# Fitting a minibinder to an acidic patch on a DUF305 protein

A phenylalanine sits among aspartates and glutamates on our target, a DUF305 domain-containing protein from Actinomycetes. Its ring is an oily landmark in the acidic site facing our 64-residue minibinder. All structures and binding effects here are model predictions, not experimental findings.

Target sequence: MKRSRGMRWAAIAAMVLTLATTSGCGDSPEIATDPDAASEGTTTTDDSGLPKPAPAFAAHFTDPIYEEVSNDLTPFGSDEGWDMLAIWDERRGELSPDSTVADVLEDDPAEFLATNELDDAVAVQSAGFTLLRLTGHIDEAGRQATLQALAQLQAIDGESSELKRQVQDLTSWTE

Starting binder: RPRGIFLKAILYFRKLKKQAGKISKEEIIRIYEEFYDKAVEDLNDPEIEERLYEKYLRDLRSLQ

Predicted complex (target, then binder):
Amino acid sequence: MKRSRGMRWAAIAAMVLTLATTSGCGDSPEIATDPDAASEGTTTTDDSGLPKPAPAFAAHFTDPIYEEVSNDLTPFGSDEGWDMLAIWDERRGELSPDSTVADVLEDDPAEFLATNELDDAVAVQSAGFTLLRLTGHIDEAGRQATLQALAQLQAIDGESSELKRQVQDLTSWTE
Amino acid sequence: RPRGIFLKAILYFRKLKKQAGKISKEEIIRIYEEFYDKAVEDLNDPEIEERLYEKYLRDLRSLQ
């Protein structure tokens, strides 16, 4: 029993149990909902608090999925996608029309895709759509890597309408 | 929302897995647990902590 690291696990497990117990009859704990985002009303339907897209992005990626913030199957609705976009919005001055998906990922997308793992595919997906959203441009190698990431996500998560729309819109993207 | 913690976790875990030939899976788990412990120290959002924990469990299962 040298693994006495259960103190950290116990604290996290107790927190999760507390949330489950509090919401055991159907309603989430108040801290699990964000009433402040809902209380503003009219802006949450069209502008969900995501960084403002480049005009070329907004003109082509018109489906509501691109403004979704709580659907893991959408580009910015996953925690990973939201994180990537938020980081690079703050670093937007480092991006230019010549920036690539590899620049946003800060690594080689091919190495991510070689693993066929969910989180690696999500990272590439997030990098591709973040670059598009913030700059209105994407490098061709990056576009192909992002399409491959979407294909891996479809193999892992199934061919949802969200993933099919992303494949469709990214396939038809032209500059 | 906490900035970049999920992305940092993805990148860190990926770097650890690249060392699988040099260190054991048990050592990878121990090192990643330490990263996770430090990551949660700075979180002040129980919902984000729960989602990060769920990702952490997925990562551990992927090592099987």
């Amino acid at each position: 029993m040298k693994r006495s690291r259960g103190m950290r696990w116990a604290a996290i497990a107790a927190m999760v149990l507390t949330l489950a117990t509090t919401s055991g009859c159907g309603d989430s704990p108040e801290i699990a909902t964000d009433p402040d985002a809902a209380s503003e009303g009219t802006t949450t339907t069209d502008d969900s608090g995501l960084p403002k897209p480049a005009p070329a992005f907004a003109a082509h990626f018109t489906d509501p999925i691109y403004e979704e913030v709580s659907n893991d199957l959408t580009p910015f609705g996953s925690d990973e996608g939201w994180d990537m976009l938020a980081i690079w919005d703050e670093r937007r001055g480092e991006l230019s029309p010549d920036s690539t998906v590899a620049d946003v990922l800060e690594d080689d997308p091919a190495e991510f895709l070689a693993t066929n793992e969910l989180d690696d595919a999500v990272a590439v997906q997030s990098a591709g759509f973040t670059l598009l959203r913030l700059t209105g441009h994407i490098d061709e190698a990056g576009r192909q890597a992002t399409l491959q990431a979407l294909a891996q996500l479809q193999a892992i998560d199934g061919e949802s309408s969200e993933l099919k729309r992303q494949v469709q819109d990214l396939t038809s993207w032209t500059e | 929302r906490p900035r970049g913690i999920f992305l940092k976790a993805i990148l860190y875990f990926r770097k650890l897995k690249k060392q699988a030939g040099k260190i054991s899976k048990e050592e990878i788990i121990r090192i990643y647990e330490e990263f996770y412990d430090k990551a949660v120290e700075d979180l002040n959002d129980p919902e984000i902590e729960e989602r990060l924990y769920e990702k952490y469990l997925r990562d551990l299962r992927s090592l099987q």

That ring is the target's F112, and the binder's helix 1 meets it with L11 and R14. The backbone of binder residues F6 and L7 hydrogen-bonds to target D83, while arginines and lysines pair with the surrounding acids. Each step makes swaps in the current lead, the best design so far, and is compared with it.

## Step 1: R3K, G4K, I29Q, E49Y

With these swaps, predicted binding goes down. Binder R3 forms a salt bridge with target E90, and G4 lies near target D83 and I87, where lysine may crowd the fit. The variant has no reliable pose to confirm this.

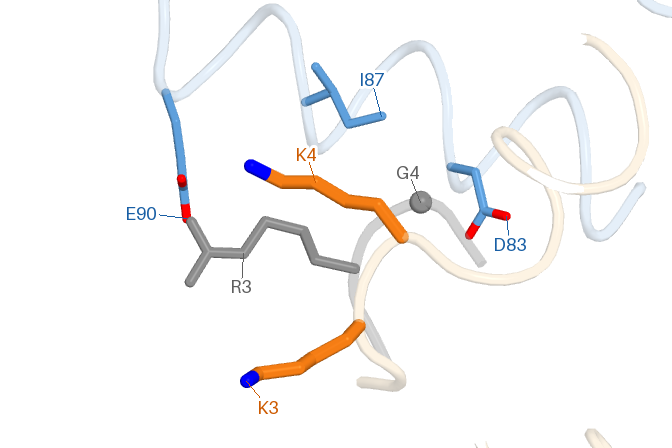
R3K and G4K on the earlier pose near target D83, I87 and E90, with old side chains gray, new ones orange and target residues blue. Each close-up shows one of several predicted models, with close polar atoms joined by dashes; the description keeps to bonds found in a majority of the models.

## Step 2: I10L

If I10L is tested, it should come out far ahead of the current lead. In helix 1, isoleucine rests against target E80 and D119, whereas leucine keeps only D119. The binder shifts, its I5 backbone gains a hydrogen bond to target D83, and its L7 settles against that aspartate. Leucine suits helices better and may help seat this one. I10L carries forward.

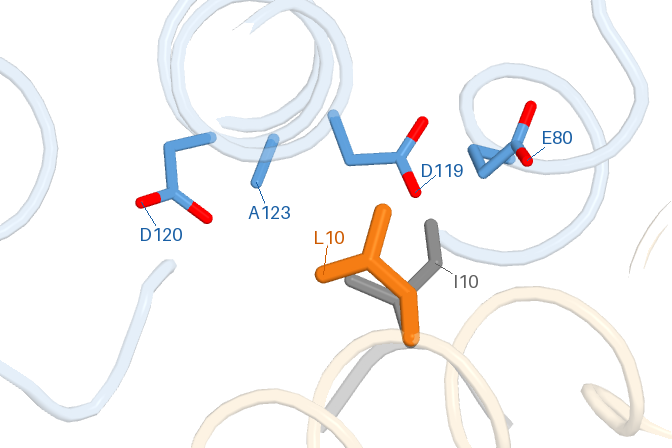
I10L beside target E80, D119, D120 and A123.

## Step 3: R1F, R3Y, F6Y, K17R

Our calculations indicate that these swaps strongly disfavor complex formation. In the binder's opening loop, R1 pairs with target D79 and D83, and R3 with target E90. Aromatic rings cannot replace those charges, which may be why no dependable pose emerges.

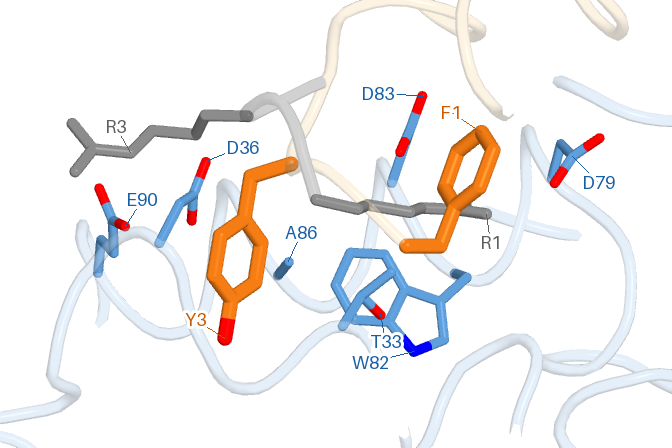
R1F and R3Y on the earlier pose near target D79, W82, D83 and E90.

## Step 4: R14M, R51N

With R14M and R51N, modelled binding drops sharply. Binder R14 bridges to target D107 and D120, hydrogen-bonds to the E111 backbone and leans on F112. In helix 3, binder R51 pairs with target D79. Neutral replacements cannot keep the salt bridges, and the pose becomes uncertain.

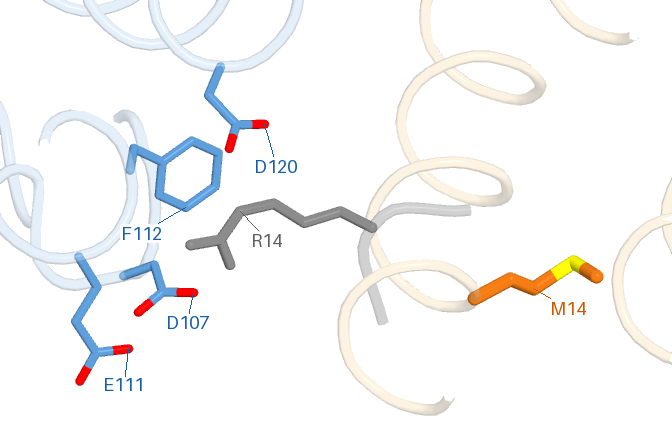
R14M on the earlier pose near target D107, E111, F112 and D120.

## Step 5: G4I, L10F, R30D, D37R

This combination should finish far behind the current lead. Binder G4 grazes target D83 and I87, and L10 touches target D119. Extra bulk at either spot could unseat helix 1, though the variant cannot be placed reliably.

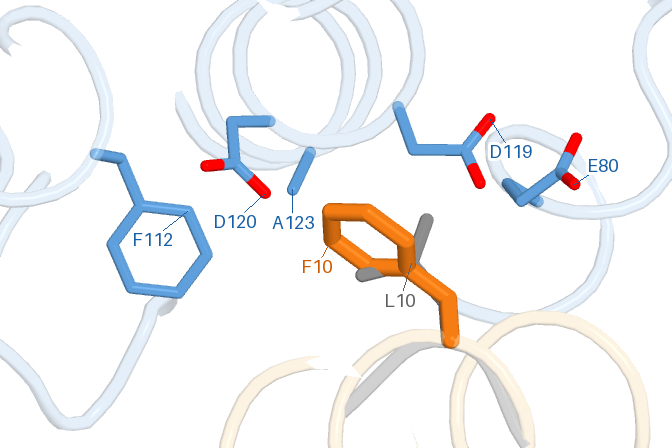
L10F on the earlier pose near target E80, F112 and D119.

## Step 6: Y36V, K55Y

The calculations weigh heavily against complex formation with Y36V and K55Y. The binder loses the helix 3 charge that pairs with target D119, and no clear pose remains. Binder Y36 has no lasting target contact, but shrinking it might disturb the fold.

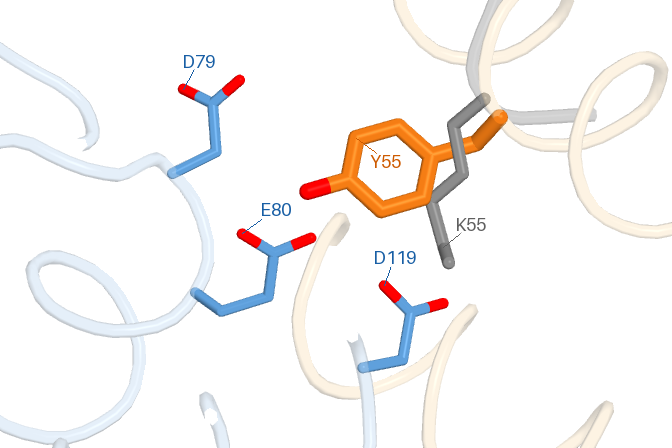
K55Y on the earlier pose near target D79, E80 and D119.

## Step 7: L10F, L16F, E33F, D37R

With these swaps, predicted binding falls steeply. In a shifted pose, binder F10 reaches target F112, D119, D120 and A123, while the other new rings touch the target's N-terminal region. However, binder R14 loses its hydrogen bond to target E111, and K55 its bridge to target D119. The added packing apparently cannot compensate.

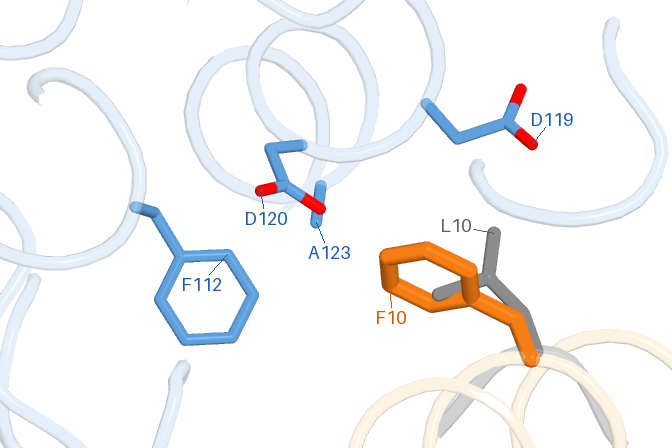
L10F near target F112, D119 and D120, with the old binder overlaid on the new pose.

## Step 8: R3E, R14Y, R30N, E41L

If tested, this set should trail the current lead badly. The binder docks differently: position 3 trades its salt bridge with target E90 for likely repulsion near E117 and D119. Binder Y14 lies against target I87 and E90, away from the arginine's old partners.

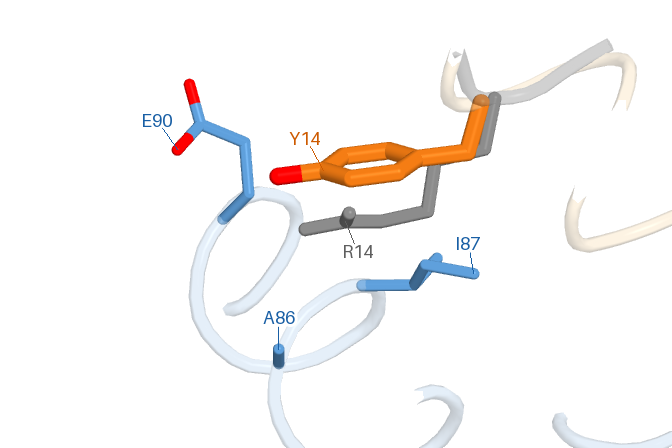
R14Y near target A86, I87 and E90, with the old binder overlaid on the new pose.

## Step 9: E34D

Our calculations indicate that E34D is roughly neutral toward complex formation. Neither acid at this helix 2 position holds onto the target. The pose shifts and binder R1 loses its bridges to target D79 and D83 and its contact with W82, at little apparent cost. The current lead stays.

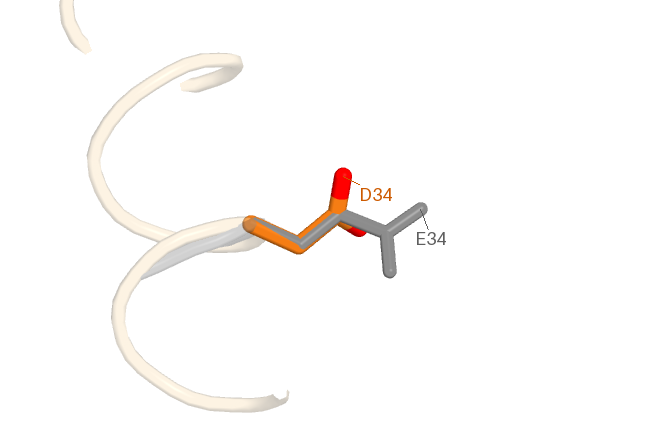
E34D, with the old binder overlaid on the new pose and no target residue close enough to draw.

## Step 10: D45S, Y56E

With D45S and Y56E, expected binding goes down a long way. Neither the binder's loop residue D45 nor its helix 3 residue Y56 steadily touches the target, and the variant lacks a convincing pose, so contacts do not explain the loss.

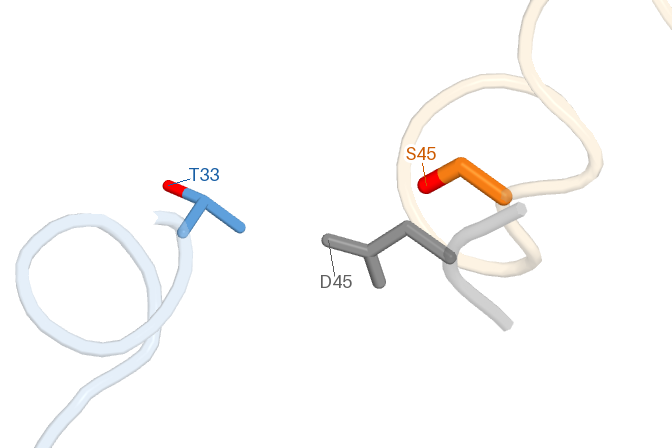
D45S on the earlier pose near target T33.

## Step 11: E34D, L52Y

Together, E34D and L52Y should come out ahead of the current lead. The pose shifts, but neither position engages the target. Since E34D alone is neutral, L52Y in helix 3 probably makes the difference, perhaps through internal packing. Both carry forward.

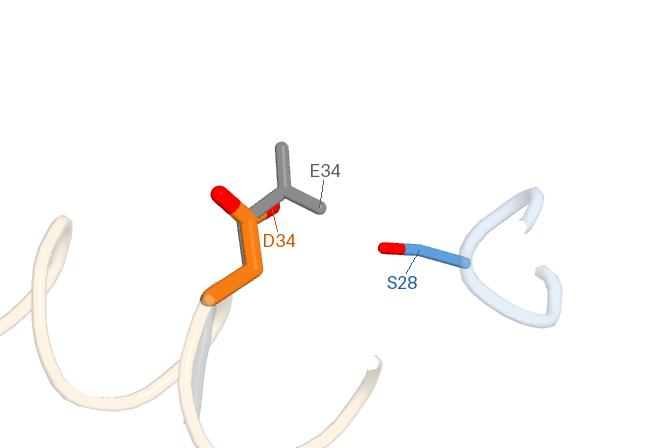
E34D near target S28, with the old binder overlaid on the new pose.

## Step 12: I31R

I31R is calculated to strongly disfavor the complex. Binder I31, in helix 2, has no persistent target contact, and the arginine variant finds no trustworthy pose. The contacts leave the cause open.

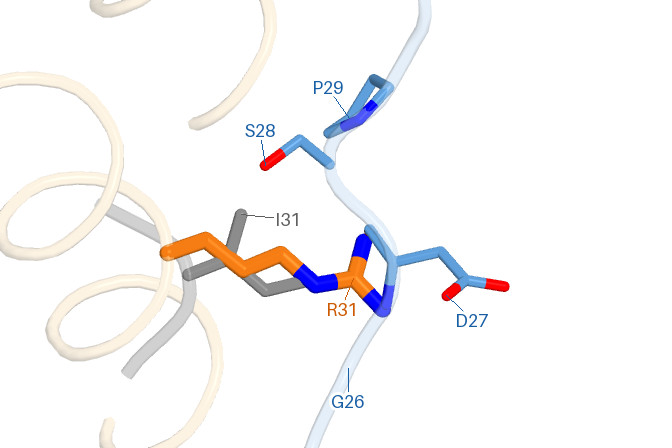
I31R on the earlier pose near target G26, D27, S28 and P29.

## Step 13: L10F, Y12M, K15Y, R30D

With this set, modelled binding plunges. In a different pose, binder F10 touches target F112 and D120 as well as D119, and binder M12 and Y15 pick up target V16 and I12, respectively. Again, added hydrophobic contact does not guarantee a better design.

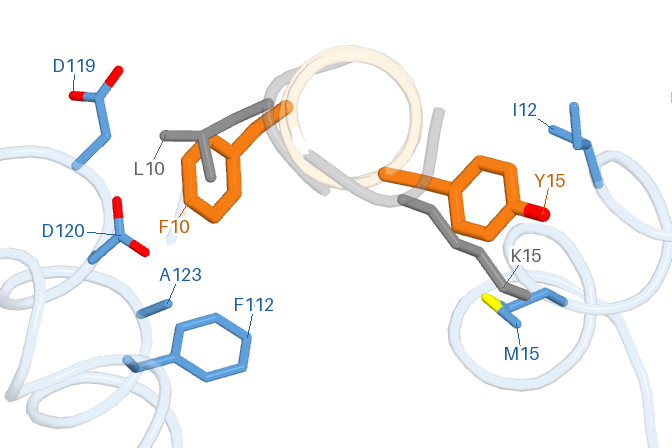
L10F and K15Y near target I12, F112 and D119, with the old binder overlaid on the new pose.

## Step 14: L16R, Q19K

If tested, L16R with Q19K should land far behind the current lead. Neither helix 1 position holds the target before or after. The binder shifts, its helix 2 meets target R5, R8 and W9, and its R1 loses a hydrogen bond to target D79 and a bridge to D83. Positive charge alone seems insufficient.

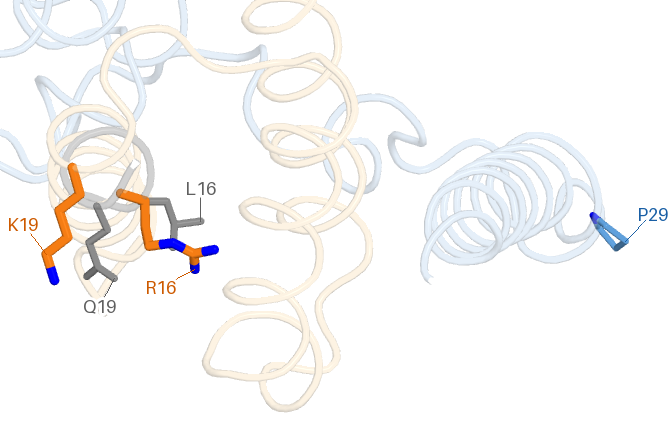
L16R and Q19K near target P29.

## Step 15: K8Y, Q19T, I31L, L43M

Our calculations suggest that these swaps greatly hinder complex formation. Of the original residues, only binder L43 even brushes the target, at R5. With the new pose unresolved, contacts offer no explanation.

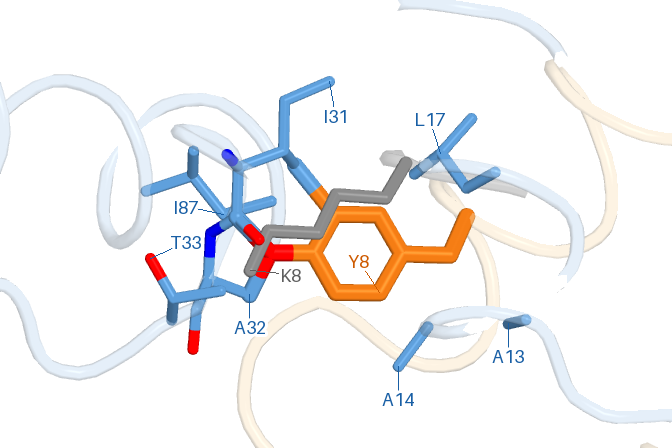
K8Y near target L17, I31, T33 and I87.

## Step 16: K15E, I31R, E33R, F35Y

With these swaps, predicted binding goes up. The pose changes, though none of these positions in helices 1 and 2 makes steady target contact before or after. I31R is harmful alone, so its effect seems to depend on its companions, and no single swap earns the credit. All four carry forward.

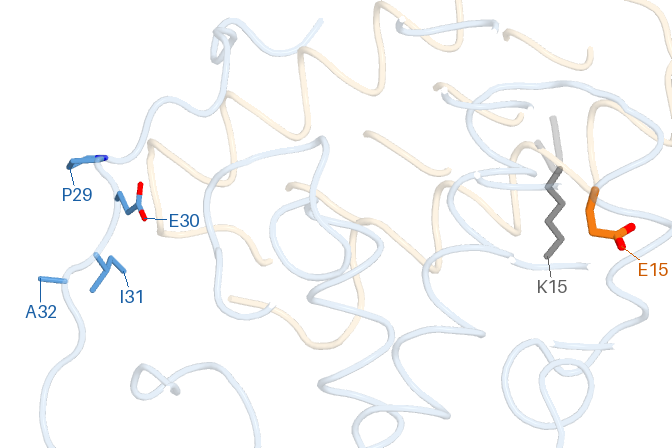
K15E near target P29, E30, I31 and A32.

## Step 17: R14H, E49L, R51L, D59M

This variant should fall far short of the current lead. In a new pose, binder H14 keeps target F112 but loses D107, E111 and D120, and binder L51 only skims target D79. D59M replaces a like-charge encounter with packing against target D119, but the lost arginine bridges probably matter more.

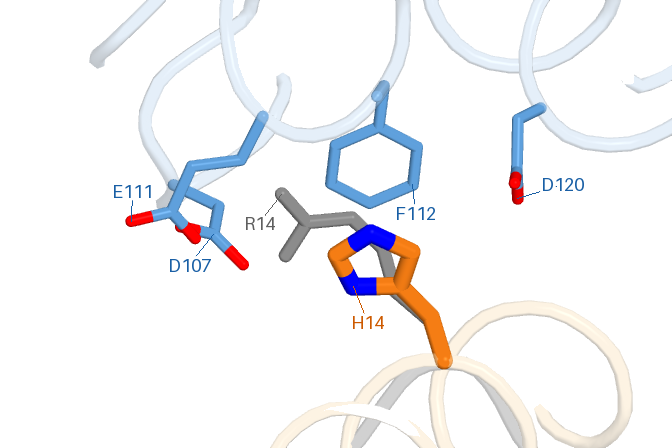
R14H near target D107, E111, F112 and D120, with the old binder overlaid on the new pose.

## Step 18: L10D, K55R, Y56R, L57E

By our calculations, these swaps disfavor the complex. The binder reorients, and its R55 bridges to target D79 and E80 as well as D119. But binder D10 puts a negative charge against target E80 and D119, where leucine sits in the current lead, and repulsion may outweigh the gain.

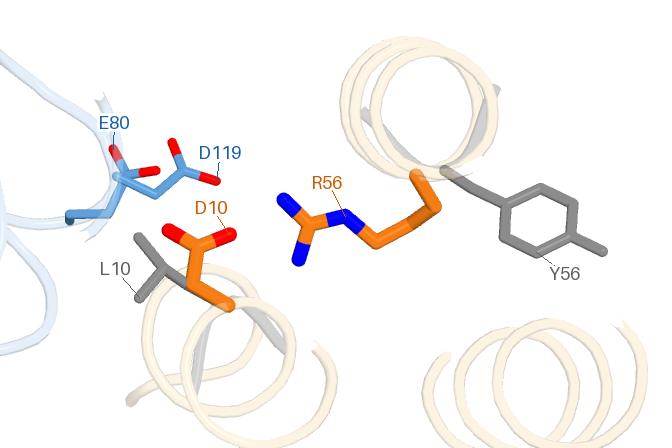
L10D and Y56R near target E80 and D119, with the old binder overlaid on the new pose.

## Step 19: F6L, L11V, R33H, Y53H

With these swaps, computed binding declines sharply. Binder F6 lies against target D79 and D83, and L11 against target F112. Smaller side chains may fill those spaces poorly, though there is no firm pose to check.

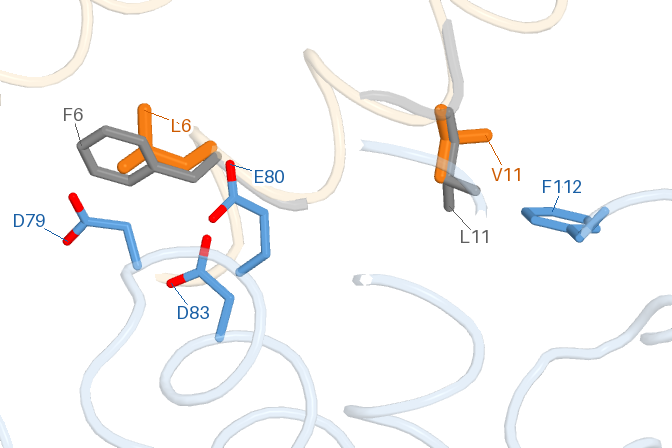
F6L and L11V on the earlier pose near target D79, D83 and F112.

## What this target wants

The best design comes from step 16 and carries I10L, K15E, I31R, E33R, E34D, F35Y and L52Y. It is predicted to bind far better than the start, with a confidently modelled interface.

Final binder: RPRGIFLKALLYFRELKKQAGKISKEEIIRRYRDYYDKAVEDLNDPEIEERYYEKYLRDLRSLQ

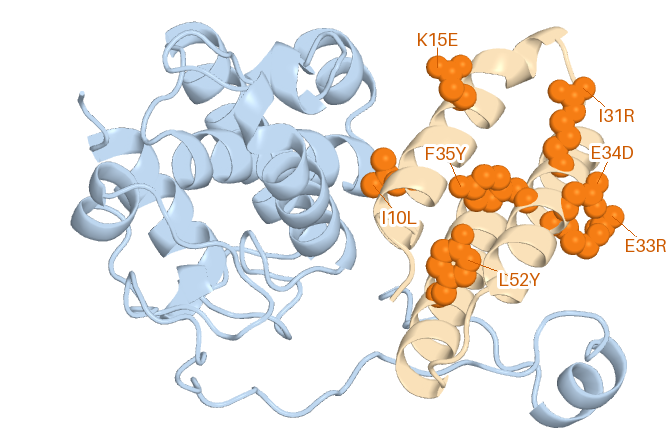
The final complex, with the target pale blue, the binder pale orange and side chains that differ from the start as orange spheres.

The predictions favor positive side chains placed directly opposite the target's acids. Binder R1 pairs with target D79 and D83, R3 with target E90, K17 with target E117, R51 with target D79, and K55 with target D119. Arginine particularly suits binder position 14, where it links target D107, D120 and the E111 backbone while resting on F112.

They also favor a well-seated helix 1. The backbone of binder residues 5 to 7 hydrogen-bonds to target D83, a natural match between an acid and a helix's N-terminal end. Hydrophobic side chains complete the fit: F6 against target D79 and D83, L7 against target M84, and L11 against target F112. At position 10, leucine clearly beats isoleucine, while phenylalanine and aspartate appear only in losing combinations.

The models argue against stripping out the paired charges, facing acid with acid, or adding aromatic bulk just to gain contacts. Positions away from the interface can help or hurt considerably, so they are best judged in combination with the swaps around them.